User: The target is an HMA domain-containing protein from Microvirga: MNRFQADNLFRIPKMMCASCVAALTSALHALDGVAHVEANLMARTVRVVSRHYESALLRTLREAGFPAEPVLQPLG
The starting nanobody is: QVQLQESGGGLVQPGGSLRLSCAASGSTSSEYEMGWYRQTPGNQRELVATIDDEGDEYYADSLKGRFTISRENAENTVYLQMNSLKPEDTAIYYCKYRSFPLGEPSKRYWGQGTQVTVSS

The two are predicted to dock like this:
């Protein structure tokens, strides 16, 4: 059981519209321990604050139809 | 602080195999993720595979089936077995360690990278 809370930022190329945002947000909140999901449709990024490892979040997004890439640092 | 020692890169022919290793030392944590990323010139680093302290694995879609990540029990060492290598697998491969210390934000550490070149 993870006792940490972690912040992960993902780029999601297939997040192209508001219905995409709604679908992936719902999929993430179906996990226990997801505190915040913040989508930026213009940048096609999603910030997730949760008690999950990055891999669990990536798997959830892939299974929901939104394969994601971790954003490892601010672009630079 | 955490230091990462990578090894196992090199030059290999298409269809060949390589095994990368990464050992984490220093102020490691009981909850952690380790993984492998790779980078080609002009592109950002991309995820290859990750494994957490519970042994749960994740693989990038394009590499599933050819690469296997594993870890040694009781040690902070991970391996990437790369089989059926293709020229497009040519990249610098980086080990990443992410620690989750109690009461502190998570911390990310990167190795210096090891070159893998797949060419006939």
């Amino acid at each position: 059981m993870n006792r940490f809370q972690a912040d992960n930022l993902f780029r999601i190329p297939k997040m192209m519209c508001a219905s995409c945002v709604a679908a992936l947000t719902s999929a993430l909140h179906a996990l226990d321990g997801v505190a915040h999901v913040e989508a930026n449709l213009m940048a096609r990024t999603v910030r997730v604050v949760s008690r999950h490892y990055e891999s669990a979040l990536l798997r959830t997004l892939r299974e929901a139809g939104f394969p994601a890439e971790p954003v490892l640092q601010p672009l630079g | 602080q955490v230091q990462l020692q990578e090894s196992g890169g090199g030059l290999v022919q298409p269809g060949g195999s390589l095994r990368l290793s990464c050992a984490a030392s220093g102020s490691t944590s009981s909850e952690y993720e380790m993984g492998w990323y790779r980078q080609t010139p002009g592109n950002q680093r991309e995820l290859v595979a990750t494994i957490d302290d519970e042994g749960d694995e994740y693989y990038a879609d394009s590499l599933k089936g050819r690469f296997t990540i594993s870890r040694e029990n009781a040690e902070n060492t991970v391996y990437l077995q790369m089989n059926s290598l293709k020229p497009e697998d040519t990249a610098i491969y980086y080990c990443k360690y992410r620690s989750f210390p109690l009461g502190e934000p998570s911390k990310r550490y990167w190795g210096q990278g090891t070159q893998v070149t797949v060419s006939s």
Where does it sit?

Advisor: Its CDRs and framework cover the target's helical stretch from Glu54 to Arg62, strand residues Ala6 to Asn8, and loop residues including Phe4, Tyr53 and Leu72. Numbering is sequential along each chain, and all changes are in the binder. Structures and outcomes here are computed predictions, unverified by measurement.

User: Arg98 in CDR3 hydrogen-bonds to the target's Asp7 backbone and Asn8. Would R98L improve predicted binding?

Advisor: No, a large setback. The model cannot place this design reliably, perhaps because leucine cannot make those bonds.

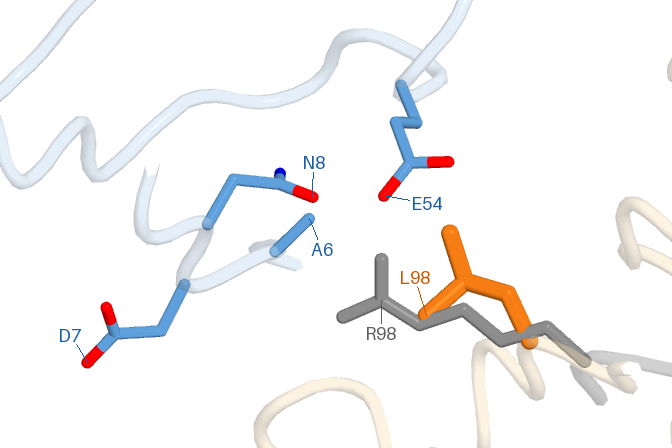
R98L near target Asp7 and Asn8, with the old side chain gray, the new orange and target residues blue. Throughout, dashed lines are the polar contacts of just the one model drawn; a bond that most other predictions lack is treated as absent in the text.

User: Tyr58 in CDR2 lies against target Ser55, Leu58, Arg59 and Arg62, hydrogen-bonding to the last. Is Y58L tolerated?

Advisor: No, predicted affinity falls. Leucine keeps Ser55 and Leu58 but loses both arginines, probably for want of tyrosine's reach and hydroxyl.

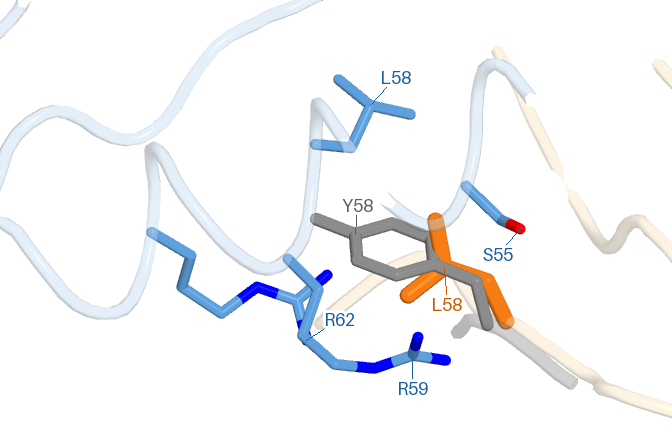
Y58L beside target Ser55, Leu58, Arg59 and Arg62.

User: The backbone of CDR1's Tyr32 hydrogen-bonds to target Tyr53. Your call on Y32S: keep, cut or indifferent?

Advisor: Keep; predicted binding improves, making this the working design. Serine preserves the backbone bond, so the ring seems dispensable. Binder Glu33 loses its bonds to target Ser55, and the contacts leave the gain unexplained.

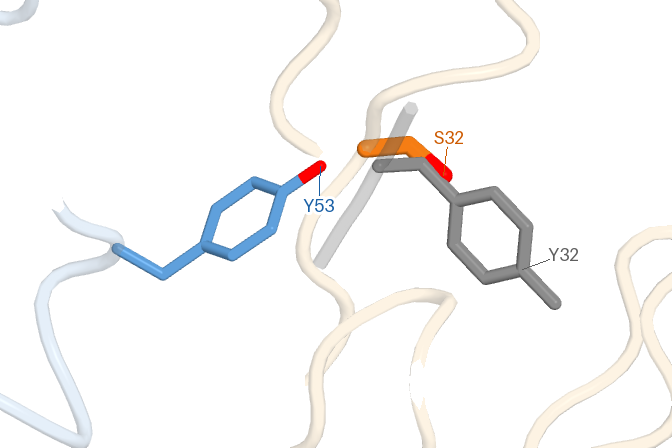
Y32S beside target Tyr53.

User: Glu33 in CDR1 touches target Tyr53 and bonds to Glu54's backbone, despite Glu54's like charge. Does E33M/R98H, which also replaces the strand-contacting arginine, weaken binding?

Advisor: Yes, sharply, in the prediction. Methionine keeps the packing without the charge or bond, while histidine only grazes target Ala6. Either change could be responsible.

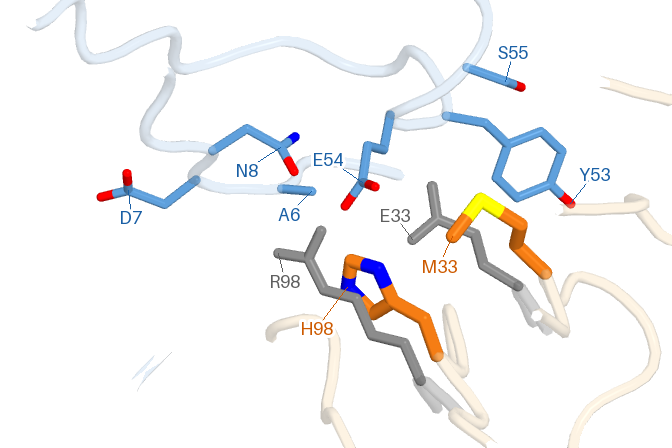
E33M/R98H near target Ala6, Asp7, Asn8, Tyr53 and Glu54.

User: Might R98F, putting a ring in place of that arginine, be expected to bind more poorly?

Advisor: Yes, poorer binding is expected. Phenylalanine settles against target Ala6 and Tyr53, which apparently cannot make up for the bonds to Asp7 and Asn8.

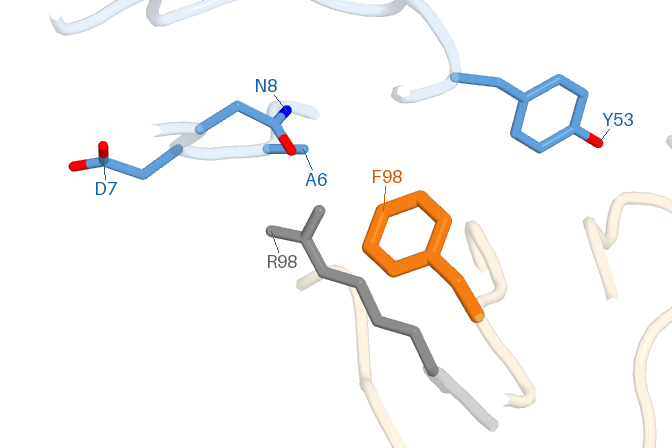
R98F among target Ala6, Asp7, Asn8 and Tyr53.

User: Phe100 in CDR3 rests against target Phe4 and Tyr53. Would F100Y improve on the working design?

Advisor: No, it is predicted to be a lateral change, so Phe100 stays. Tyrosine keeps that packing, touches target Ala6 and bonds to Glu54's backbone. Binder Glu31 and Ser32 lose hydrogen bonds, possibly offsetting the gains.

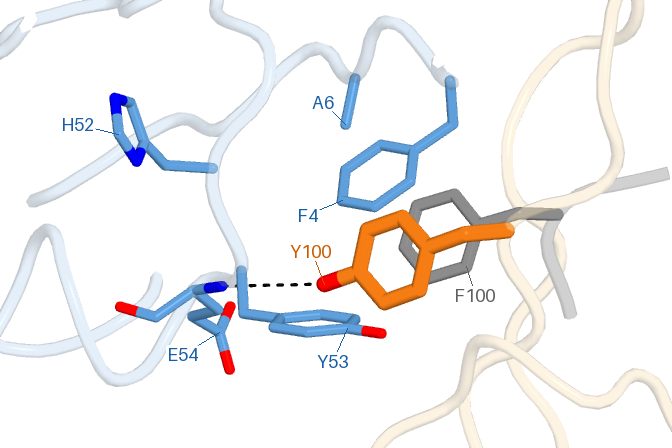
F100Y among target Phe4, Ala6, Tyr53 and Glu54.

User: Thr50 in CDR2 touches target Ser55. Is T50K/F100Y, with that same ring change, tolerated?

Advisor: Yes, with predicted affinity about unchanged; neither is carried forward. Tyrosine behaves as before, and lysine forms a salt bridge with target Glu54. That brings no evident benefit over F100Y alone, and binder Tyr58 loses touch with target Ser55.

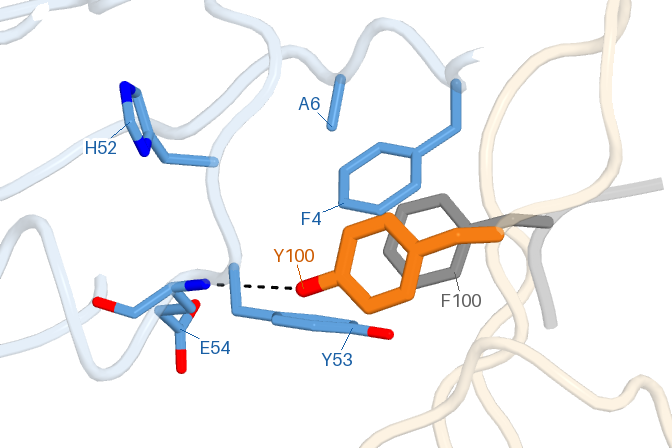
F100Y from T50K/F100Y, near target Phe4, Ala6, Tyr53 and Glu54.

User: Leu102 in CDR3 leans on target Arg3, while binder Arg98 holds the strand. Keep, cut or indifferent on R98F/L102I?

Advisor: Cut; modelled binding worsens. Phenylalanine again trades strand bonds for packing, and isoleucine merely brushes target Phe4. R98F alone also loses ground, so L102I's share is unclear.

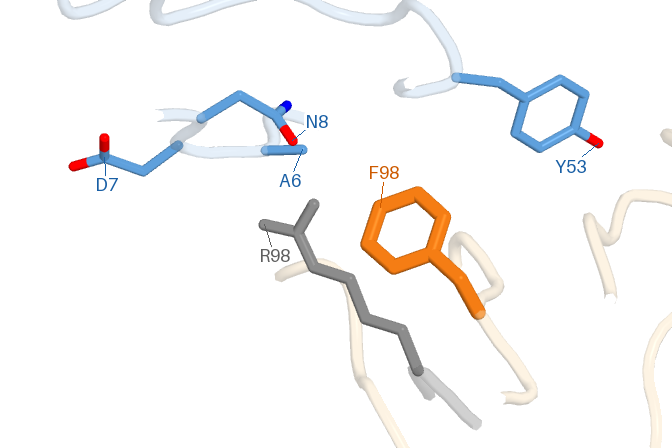
R98F from R98F/L102I, near target Ala6, Asp7, Asn8 and Tyr53.

User: Asp52 in CDR2 touches target Tyr53. Does D52Y/R98Y, again replacing the strand's partner, weaken binding?

Advisor: Yes, a large loss is predicted. Binder Tyr52 still meets target Tyr53, and binder Tyr98 bonds to Asp7's backbone but misses Asn8. Tyrosine may be an incomplete substitute for arginine, though the changes cannot be separated.

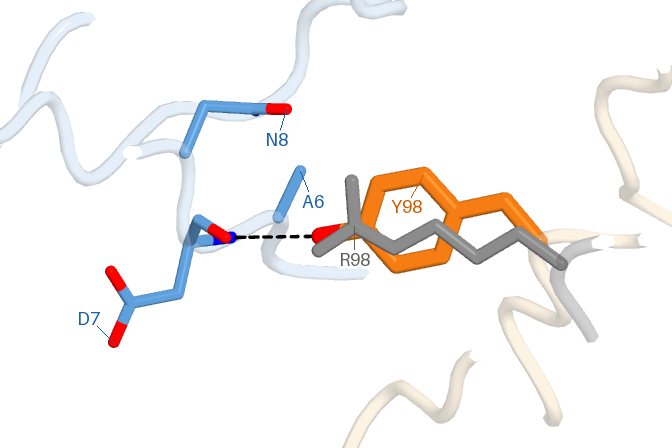
R98Y from D52Y/R98Y, beside target Ala6, Asp7 and Asn8.

User: Binder Glu33 and Phe100 both touch target Tyr53. Might E33Q/F100V bind more poorly?

Advisor: Yes, much poorer binding is expected. Glutamine keeps target Tyr53 and bonds to Ser55 instead of Glu54. Valine finds no lasting contact, plausibly being too short, and binder Arg98 loses its bond to target Asp7.

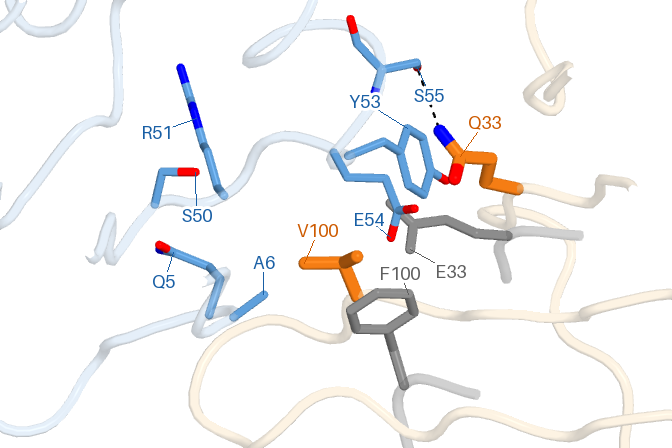
E33Q/F100V near target Ala6, Tyr53, Glu54 and Ser55.

User: Back to binder Tyr58, against the target helix. Would Y58I be an upgrade?

Advisor: No, a predicted setback. Isoleucine touches the same target residues but cannot hydrogen-bond to Arg62. Leucine lacks that bond too, suggesting that hydrophobic contact alone is insufficient.

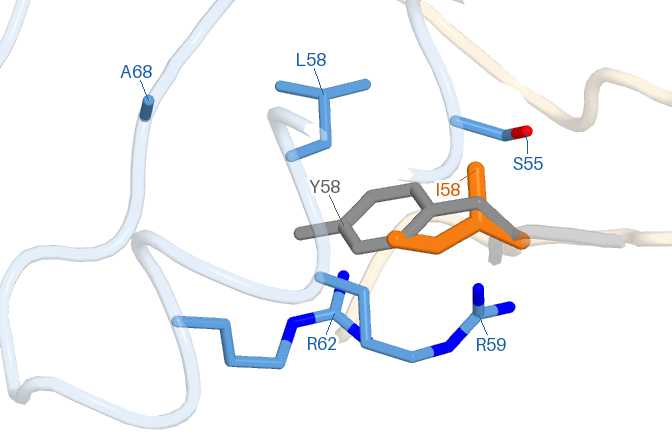
Y58I beside target Ser55, Leu58, Arg59 and Arg62.

User: Asp56 in CDR2 skims target Ser55 and Arg59, and binder Phe100 meets target Phe4 and Tyr53. Is D56L/F100E tolerated?

Advisor: No, predicted affinity drops steeply. Leucine rests against Arg59, but glutamate hardly reaches either ring. A charge probably suits that aromatic patch poorly, although leucine may contribute to the loss.

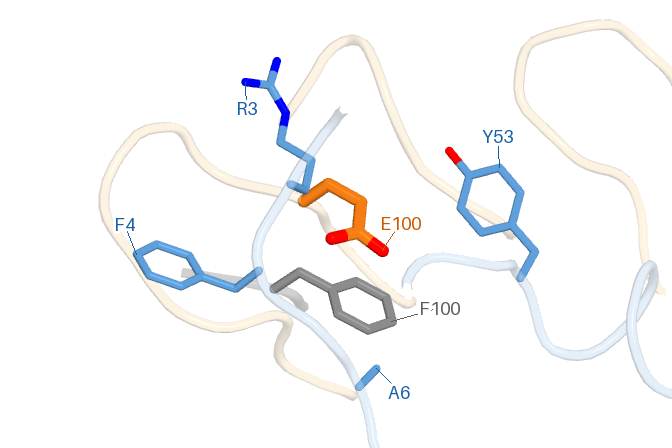
F100E from D56L/F100E, near target Phe4 and Tyr53.

User: D56Y/R98E replaces that same aspartate and reverses the charge facing the target strand. Your call?

Advisor: Cut; computed binding worsens. Tyrosine gains packing and a hydrogen bond with target Arg59. Glutamate bonds to target Glu54's backbone instead of the strand, a plausible source of the loss.

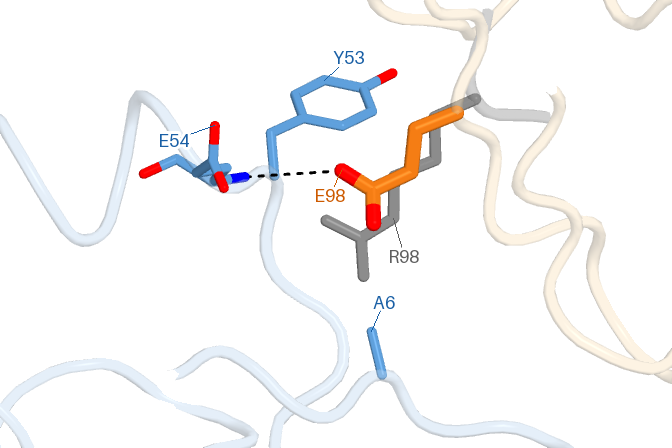
R98E from D56Y/R98E near target Ala6, Tyr53 and Glu54, with the old binder laid onto the new pose.

User: Binder Asp52 and Phe100 share target Tyr53. Does D52P/F100L weaken binding?

Advisor: Yes, according to the model. Both new residues keep their predecessors' contacts, but binder Glu31 loses target Arg3 and Phe4. Proline's rigidity or leucine's smaller surface could be the cause.

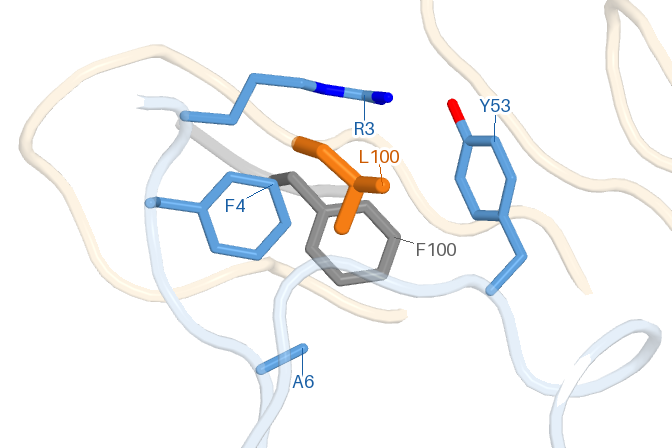
F100L from D52P/F100L, near target Arg3, Phe4, Ala6 and Tyr53.

User: The backbone of CDR2's Glu57 bonds to target Arg59. Might E57W/F100V, which also removes the ring beside target Phe4, bind more poorly?

Advisor: Yes, far poorer binding is expected. Tryptophan keeps the bond and adds packing against Arg59. Valine reaches target Ala6 and Tyr53 but misses Phe4. Both valine designs fare badly, hinting that this position needs more bulk.

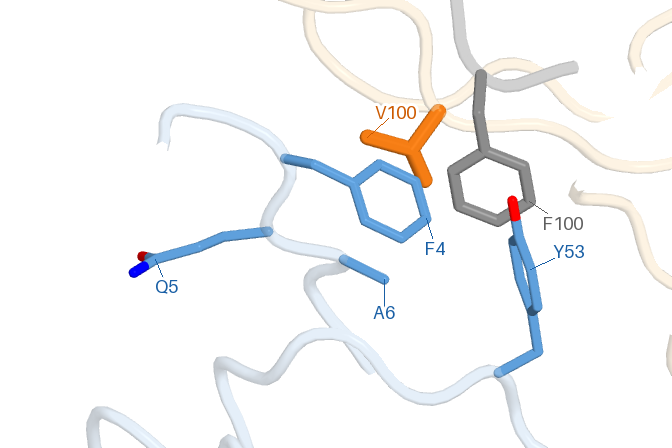
F100V from E57W/F100V, near target Phe4, Ala6 and Tyr53.

User: Binder Glu57 and Tyr59 bond through their backbones to target Arg59 and Arg62, respectively. Would E57D/Y59S improve on the working design?

Advisor: Yes, a predicted improvement, and it becomes the working design. Both bonds survive, while binder Thr50 gains a hydrogen bond to target Glu54, and binder Asp52 one to target Ser55. Smaller side chains may let CDR2 settle better, but neither change can be credited alone.

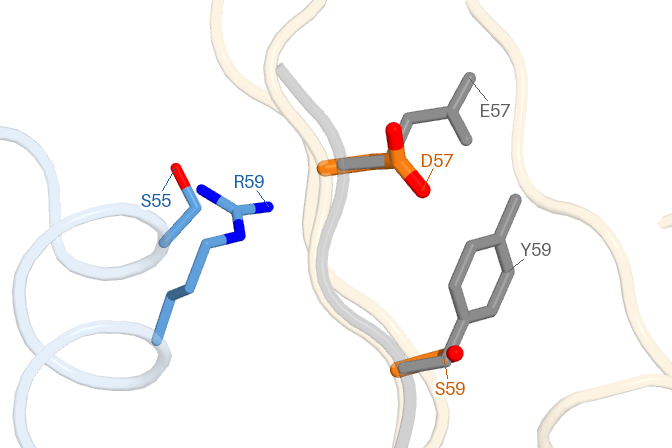
E57D/Y59S near target Ser55 and Arg59.

User: Binder Ser32 has the backbone bond to target Tyr53, and binder Arg98 still holds the strand. Is S32R/R98Y tolerated?

Advisor: No, much predicted affinity is lost. Arginine keeps the backbone bond, but tyrosine again reaches target Asp7 without Asn8, and binder Thr50 loses the helix. R98Y, common to two large losses, is the likelier culprit.

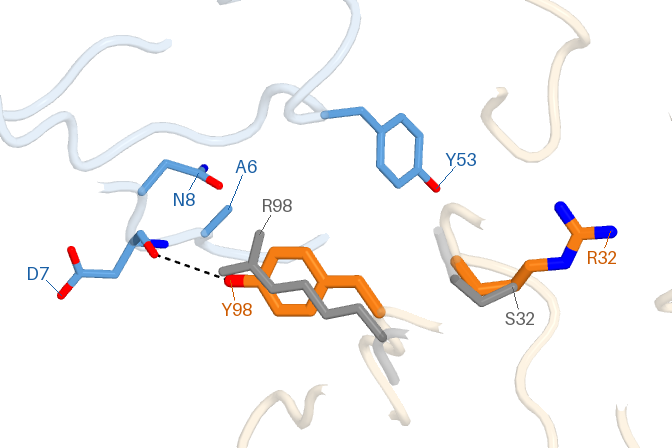
S32R/R98Y near target Asp7, Asn8 and Tyr53.

User: R98N offers the target strand a shorter polar partner than arginine. Keep, cut or indifferent?

Advisor: Cut; predicted binding is far worse. Asparagine holds no stable contact, and the recently gained bonds from binder Thr50 and Asp52 vanish. Polarity without reach seems inadequate.

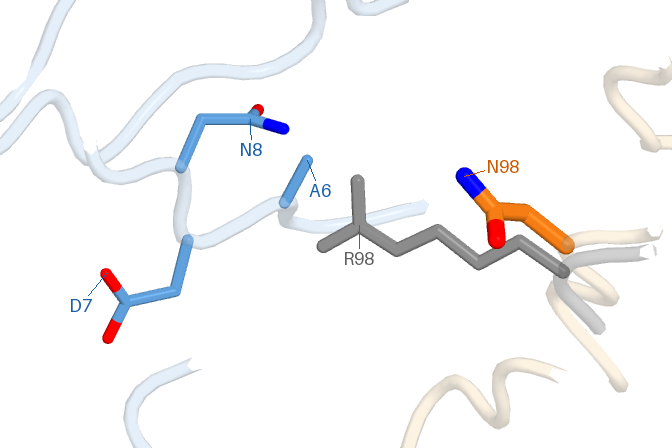
R98N near target Ala6, Asp7 and Asn8.

User: Binder Thr50 now touches target Glu54 and Ser55, hydrogen-bonding to the former. Does T50D weaken binding?

Advisor: Yes, it is predicted to. Aspartate loses those contacts and puts a negative charge near Glu54, so repulsion is a likely reason.

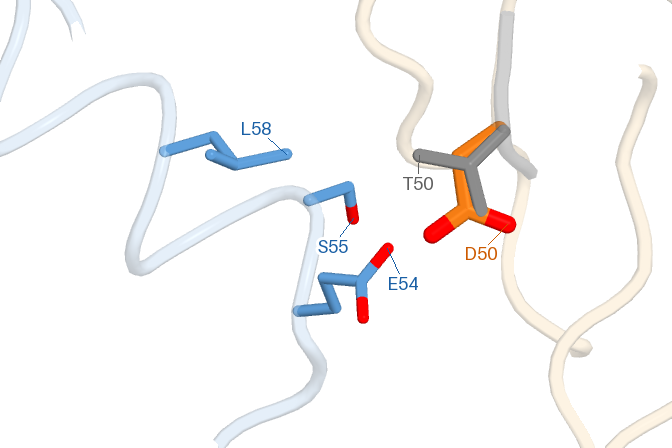
T50D beside target Glu54, Ser55 and Leu58.

User: Which design comes out best overall?

Advisor: Y32S/E57D/Y59S, with a confidently modelled interface and better predicted binding than the start: QVQLQESGGGLVQPGGSLRLSCAASGSTSSESEMGWYRQTPGNQRELVATIDDEGDDYSADSLKGRFTISRENAENTVYLQMNSLKPEDTAIYYCKYRSFPLGEPSKRYWGQGTQVTVSS

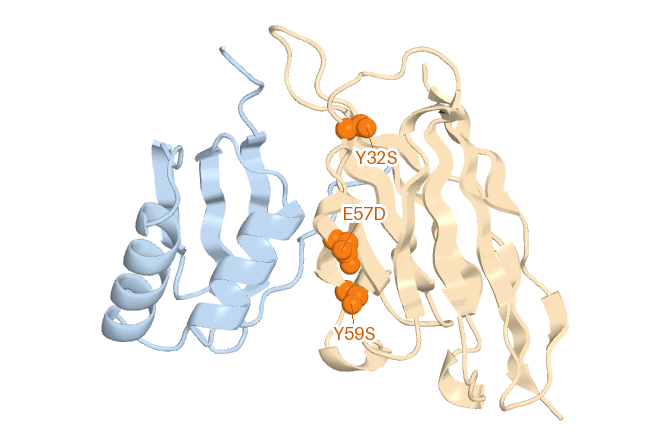
The final complex, target pale blue and binder pale orange, with changed side chains as orange spheres.

User: What does this target want from a binder?

Advisor: The predictions favor arginine at binder position 98, long enough to hydrogen-bond to target Asp7 and Asn8; every design replacing it fares worse. They favor phenylalanine or tyrosine at 100, against target Phe4 and Tyr53, and tyrosine at 58, covering the helix and bonding to target Arg62.

Binder positions 32, 57 and 59 bond through their backbones, and the smaller serine, aspartate and serine suit them, the last two assessed only together. Position 50 accepts threonine, or lysine alongside F100Y. Framework contacts with target Pro70 and Leu72 persist but are untested.

The predictions argue against aliphatic residues at binder position 58, an acid at 50 facing target Glu54 and, less certainly because other changes accompany them, smaller or acidic residues at 100.